The target was a PilT-containing protein from a mine drainage metagenome, or possibly one domain of it.

Target sequence: MARCLDTSFLIDVLRGHPGAVAKAKLFDSEGEVLFLPAPVVAEFLDGAYHVGGSYLREALGLVGGRDVLPLDSESGVLAGRLRAELRRQGTPLPMLDVMIAAVCLRHHHVLVSRDADFARIPGLAVESY

Starting minibinder sequence: MVSFRFAIAAMGLSKLAEGIDVEEIKIKVEVAKEAVEKGGKEFYRYAKSMMTPEELEKLREAYDRVDDMDLDEEIKEILKRIIRNVLEAN

Backbone model:
Amino acid sequence: MARCLDTSFLIDVLRGHPGAVAKAKLFDSEGEVLFLPAPVVAEFLDGAYHVGGSYLREALGLVGGRDVLPLDSESGVLAGRLRAELRRQGTPLPMLDVMIAAVCLRHHHVLVSRDADFARIPGLAVESY
Amino acid sequence: MVSFRFAIAAMGLSKLAEGIDVEEIKIKVEVAKEAVEKGGKEFYRYAKSMMTPEELEKLREAYDRVDDMDLDEEIKEILKRIIRNVLEAN
């Protein structure tokens, strides 16, 4: 079973969040297959370019060392459908979060995140840290 | 492929060089020890490659401050050894 990494996980790793560090070290040791949804890359690097310096260099290294899953037409249609349904239920999520989830769902991957809002998305497996 | 241990450890050394608060320095030293254990000289080369000459000079200055930090003497010695080896890496 492969995993997708959420933006907050990558940030937490570089900042030294204890739970994220522990999870990241486990991934290193076990050789887990890890993917980045393209929307995560955009969100993570937007913040990293704002900070600059060594943080940006490390962020680019983490992104460049991993496979990126695109927001293709199928995941885009799914994201639109999911967000419309969440709005109808009165529990909207930002489009970016829904796009992240749709990429994960399209490939049947687990999302590594501590954001509880992803629990609103039916069928999405979430691994916390 | 960049391991998380290398990235975390190198980030920690960069923050130390900038003079940022050392309250979590023990965690970063632990990760750096593990990075050295797993990667040896490859970690020192990686960390050096991630720094500009200006940042390396700041790291050299941080080396001189380690003895004044509120850390165990064993941790100070480990940190100084890691910094020295990064600065001397080819």

All structures and binding outcomes were computed, and none was measured experimentally.

Against the starting design, the Ser3Pro variant won on predicted affinity by a large margin and was carried forward. Both residues, in the loop before the binder's first helix, only grazed target Asp28. Binder Met1 lost its packing on target Gly65, and binder Arg5 its contacts with target Lys25 and Ser29. The contacts did not explain the gain, although proline may have stiffened the backbone entering the helix.

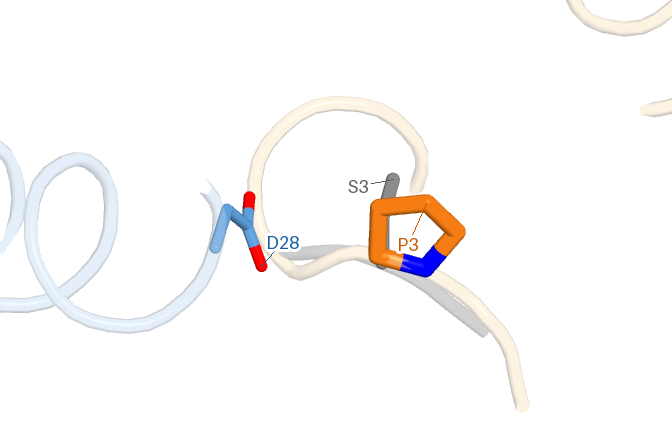
Ser3Pro near target Asp28, with the old side chain in gray, the new one in orange and target residues in blue. In every panel, a dashed line is a polar contact in that particular model; only those that persist from model to model count as bonds in the text.

Predicted binding strength for the Glu34His variant was far lower than for the best design so far. Glu34, in the binder's second helix, had packed against target Lys25 and formed a salt bridge with it, whereas histidine barely reached the lysine. Binder Arg5 and Glu24 also stopped packing on target Asp28 and Pro18, respectively. The lost charge pair was a likely cause.

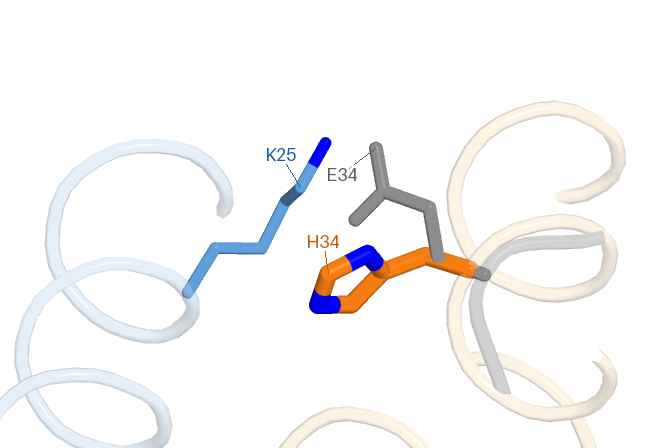
Glu34His with target Lys25.

As a result of Glu34Ala, computed affinity decreased sharply. Alanine made no lasting contact with the target, and binder Arg5 and Glu24 lost the same packing as before. Since both a ring and a small side chain fared poorly, the position appeared to need a carboxylate within reach of target Lys25.

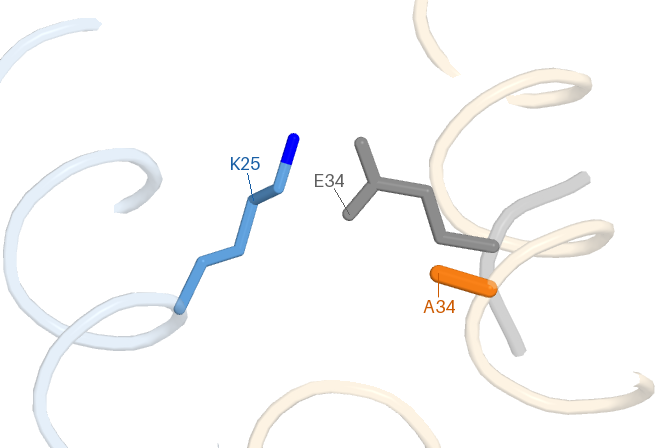
Glu34Ala with target Lys25.

Against the best design so far, the Ser14Ala variant tied on predicted affinity and was not retained. Either residue, in the binder's first helix, merely brushed target Ser54, suggesting that the serine hydroxyl contributed little.

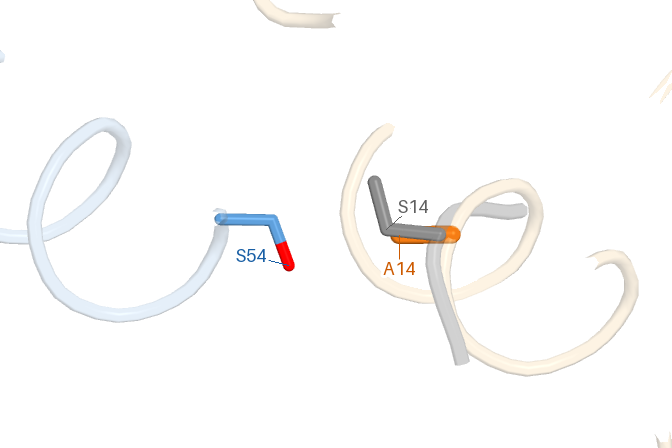
Ser14Ala near target Ser54.

Modelled binding strength for the Ser14Tyr variant was lower than for the best design so far. Unlike serine, tyrosine packed on target Ser54 and Glu58 and hydrogen-bonded to Glu58. However, binder Met11 lost its packing on Ser54, as did binder Arg5 and Glu24 on target Asp28 and Pro18. The bulky ring may have disturbed a fit that serine and alanine left intact.

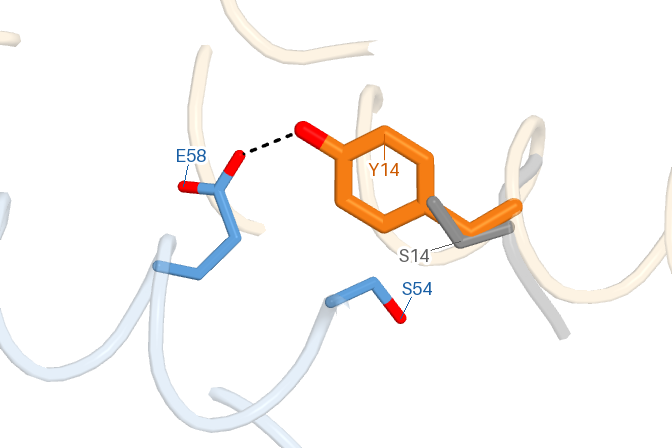
Ser14Tyr with target Ser54 and Glu58.

With Lys28Tyr, predicted affinity increased, and the substitution was kept alongside Pro3. Lys28, in the binder's second helix, had only skimmed target Arg15 and Gly16. Tyrosine packed on Gly16 and hydrogen-bonded to the target backbone at Leu14, Arg15 and Gly16. Glycine leaves the backbone exposed, and a larger, uncharged side chain probably covered this patch better than lysine did.

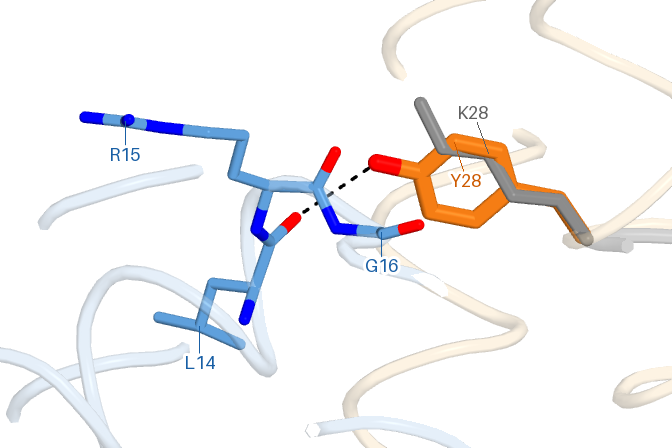
Lys28Tyr with target Leu14, Arg15 and Gly16.

The Val2Ile variant tied with the best design so far on computed affinity and was set aside. Val2, in the binder's N-terminal loop, had made a backbone hydrogen bond to target Arg66, while isoleucine made only marginal contact. Neither that bond nor the extra carbon appeared decisive.

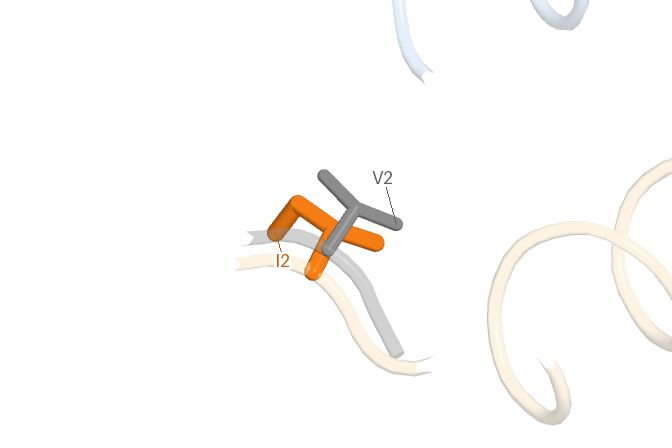
Val2Ile, with no target residue close enough to be drawn.

Predicted binding strength for the Ala10Ser variant was level with the best design so far, so alanine stayed. Ala10, in the binder's first helix, had scarcely touched target Glu58, and serine added a hydrogen bond to it. That bond may only have repaid the cost of displacing water from the two polar groups.

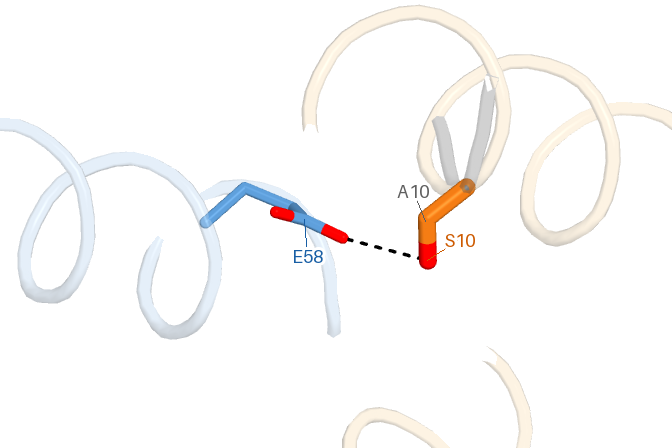
Ala10Ser with target Glu58.

As a result of Arg5Ala, modelled affinity decreased. Arg5, in the binder's first helix, had engaged target Asp28 through packing, a salt bridge and a backbone hydrogen bond. Alanine preserved only the backbone bond, implying that the long, basic side chain contributed beside this acidic residue.

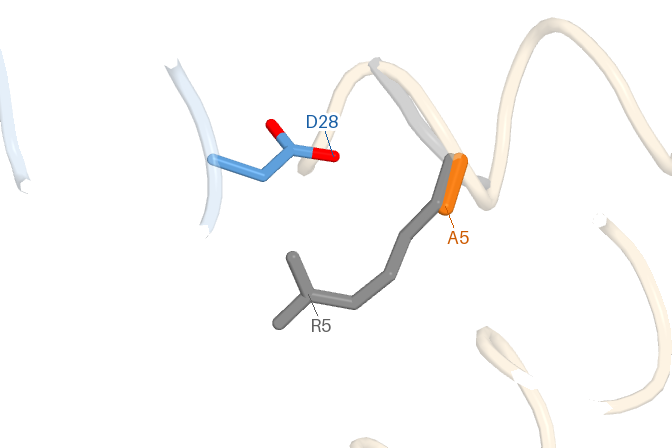
Arg5Ala with target Asp28.

Against the best design so far, the Met1Gln/Tyr46Arg/Met51Lys/Glu55Asn variant lost heavily on predicted affinity. At the binder's N-terminus, Gln1 kept methionine's packing on target Arg66, gave up that on Gly65 and hydrogen-bonded to the backbone of target Leu34. In the third helix, Tyr46 had packed on and hydrogen-bonded to target Glu58, but arginine made no stable contact. Lys51, in the following loop, lost methionine's faint contact with target Arg57. In the fourth helix, Asn55 only grazed target Ser54 and Arg57, where glutamate had formed a salt bridge with Arg57.

Binder Met50 also lost its backbone hydrogen bond to Arg57 and its packing on Glu58, although binder Ser49 and Ala10 gained contacts with those residues. A weakened hold on this pair was a plausible cause, but no single substitution could be blamed.

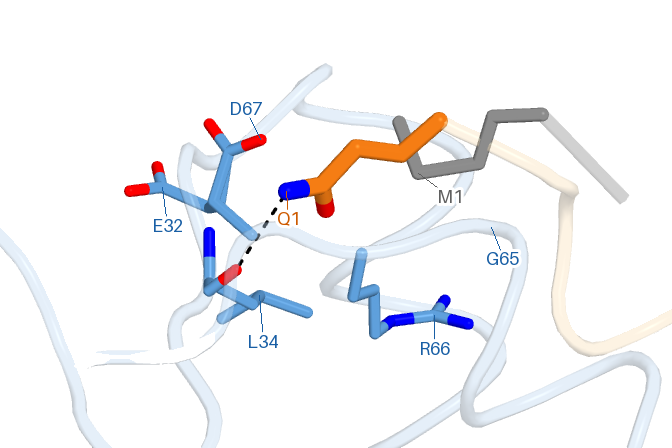
Met1Gln with target Glu32, Leu34, Gly65, Arg66 and Asp67.

Computed binding strength for the Met1Pro/Val2Ile/Leu16Ile/Val22Thr variant was higher than for the best design so far, and all four substitutions were carried forward. Binder Pro1 packed on target Arg66 but, unlike methionine, not on Gly65, and Ile2 kept the backbone hydrogen bond to Arg66. Binder positions 16, in the first helix, and 22, in the loop after it, made no persistent target contact before or after. Binder Glu24 and Tyr28 gained packing on target Gly16 and Arg15, respectively, which may have helped. Val2Ile alone had been neutral, and the gain could not be assigned to any one substitution.

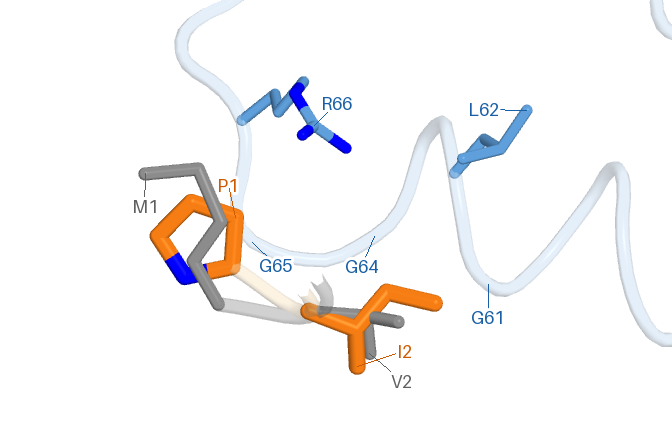
Met1Pro/Val2Ile with target Gly61, Leu62, Gly64, Gly65 and Arg66.

With Tyr28Met, predicted affinity held, and tyrosine was retained. Methionine made none of tyrosine's hydrogen bonds to the target backbone but still packed on target Arg15 and Gly16, and binder Glu24 gained packing on Arg15. Covering this patch therefore seemed to matter more than hydrogen bonding to it.

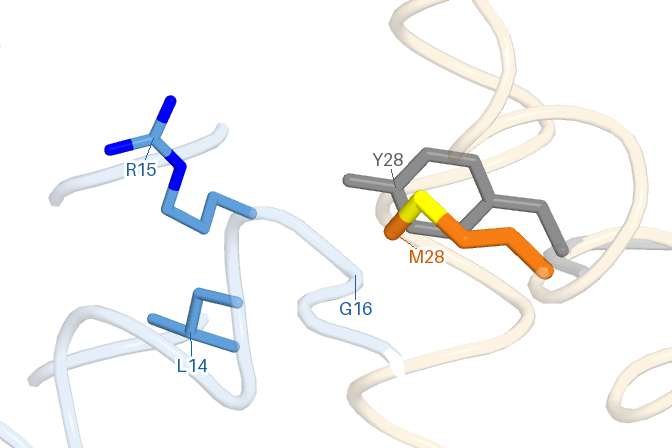
Tyr28Met with target Leu14, Arg15 and Gly16.

Against the best design so far, the Pro3Arg variant lost on predicted affinity by a wide margin. Proline had lain just in reach of target Asp28, but the variant could not be placed reliably on the target, so its contacts were unknown. As both serine and arginine did much worse than proline, backbone restraint remained a plausible explanation.

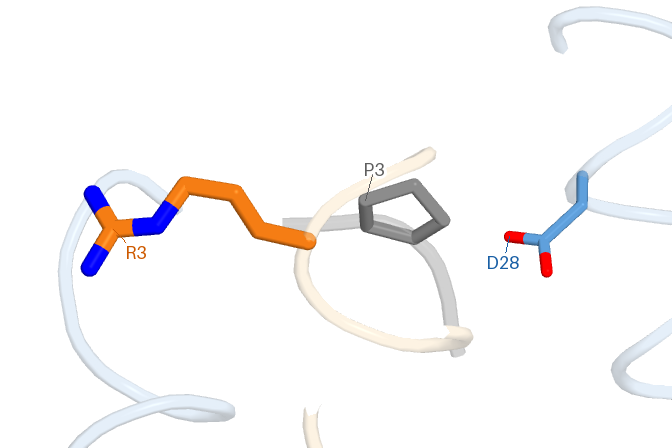
Pro3Arg near target Asp28, with the variant laid onto the earlier design's pose.

Modelled binding strength for the Arg5Lys variant was level with the best design so far, and arginine stayed. Lysine lacked the salt bridge to target Asp28 but kept the packing and backbone hydrogen bond, and also packed on target Lys25. Taken with the alanine result, this suggested that a long, basic side chain sufficed without that particular salt bridge.

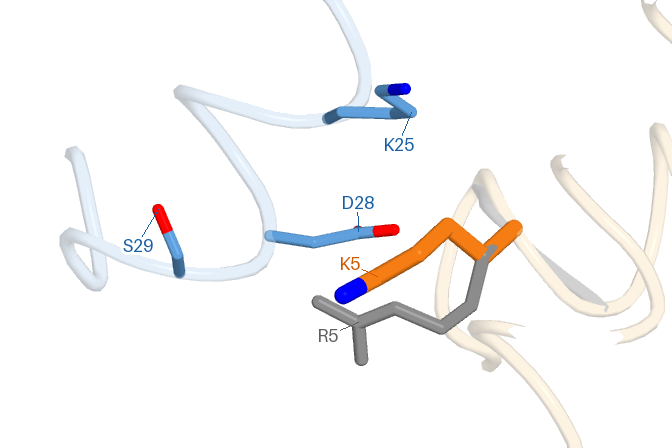
Arg5Lys with target Lys25, Asp28 and Ser29.

After Arg60Lys, computed affinity was essentially unchanged, and the substitution was not kept. Neither residue, in the binder's fourth helix, made sustained contact with the target, so an exchange that conserved charge probably had little to disturb.

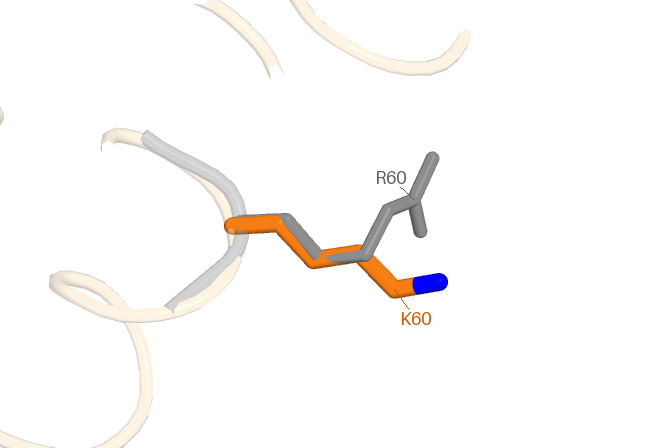
Arg60Lys, with no target residue close enough to be drawn.

Against the best design so far, the Ile27His variant lost on predicted affinity. Ile27, in the binder's second helix, had packed on target Pro18 and Val21, whereas histidine only brushed target Gly16. Binder Met11 shifted its packing from target Leu14 to Ser54, and binder Lys15 gained a hydrogen bond to the backbone of target Arg15. Binder Glu24 lost its packing on Gly16, and Tyr28 its hydrogen bond to Leu14. The polar ring probably suited this nonpolar patch poorly and unsettled its neighbors.

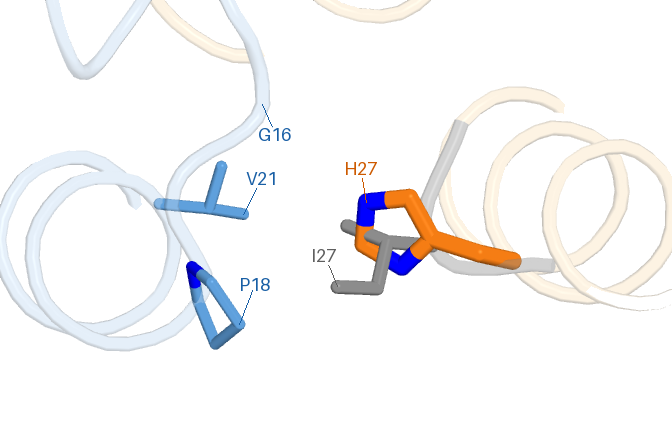
Ile27His with target Gly16, Pro18 and Val21.

The best design overall carried Met1Pro/Val2Ile/Ser3Pro/Leu16Ile/Val22Thr/Lys28Tyr. It was predicted to bind far more strongly than the starting design, with a confidently modelled interface.

Final sequence: PIPFRFAIAAMGLSKIAEGIDTEEIKIYVEVAKEAVEKGGKEFYRYAKSMMTPEELEKLREAYDRVDDMDLDEEIKEILKRIIRNVLEAN

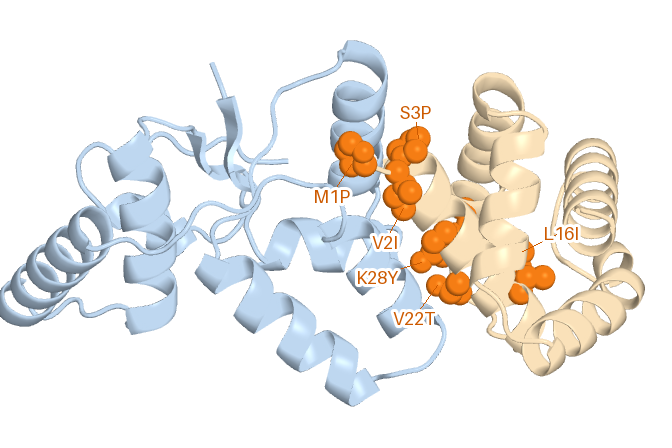
The final complex, with the target in pale blue, the binder in pale orange and side chains that differ from the start as orange spheres.

The predictions favored a nonpolar center supplied by the binder's first helix. Phe4 packed among target Phe9, Ala24, Phe27, Asp28, Leu34, Leu62 and Arg66, with Ala7 on Leu62, Ile8 on Val13 and Val21, and Met11 on Leu14, Tyr55 and Glu58. These binder positions were never varied, so their importance was inferred from contacts alone.

Around this center, the predictions favored proline at binder position 3, arginine or lysine at 5 beside target Asp28, isoleucine at 27 on target Pro18 and Val21, tyrosine or methionine at 28 over target Arg15 and Gly16, and glutamate at 34 opposite target Lys25. They also supported keeping binder Tyr46, Met50 and Glu55 against target Arg57 and Glu58, although that evidence came from one combined variant. They disfavored replacing Pro3, truncating Arg5, removing the charge at 34, and placing a bulky ring at 14 or a polar one at 27. Added hydrogen bonds alone did not reliably improve predicted binding.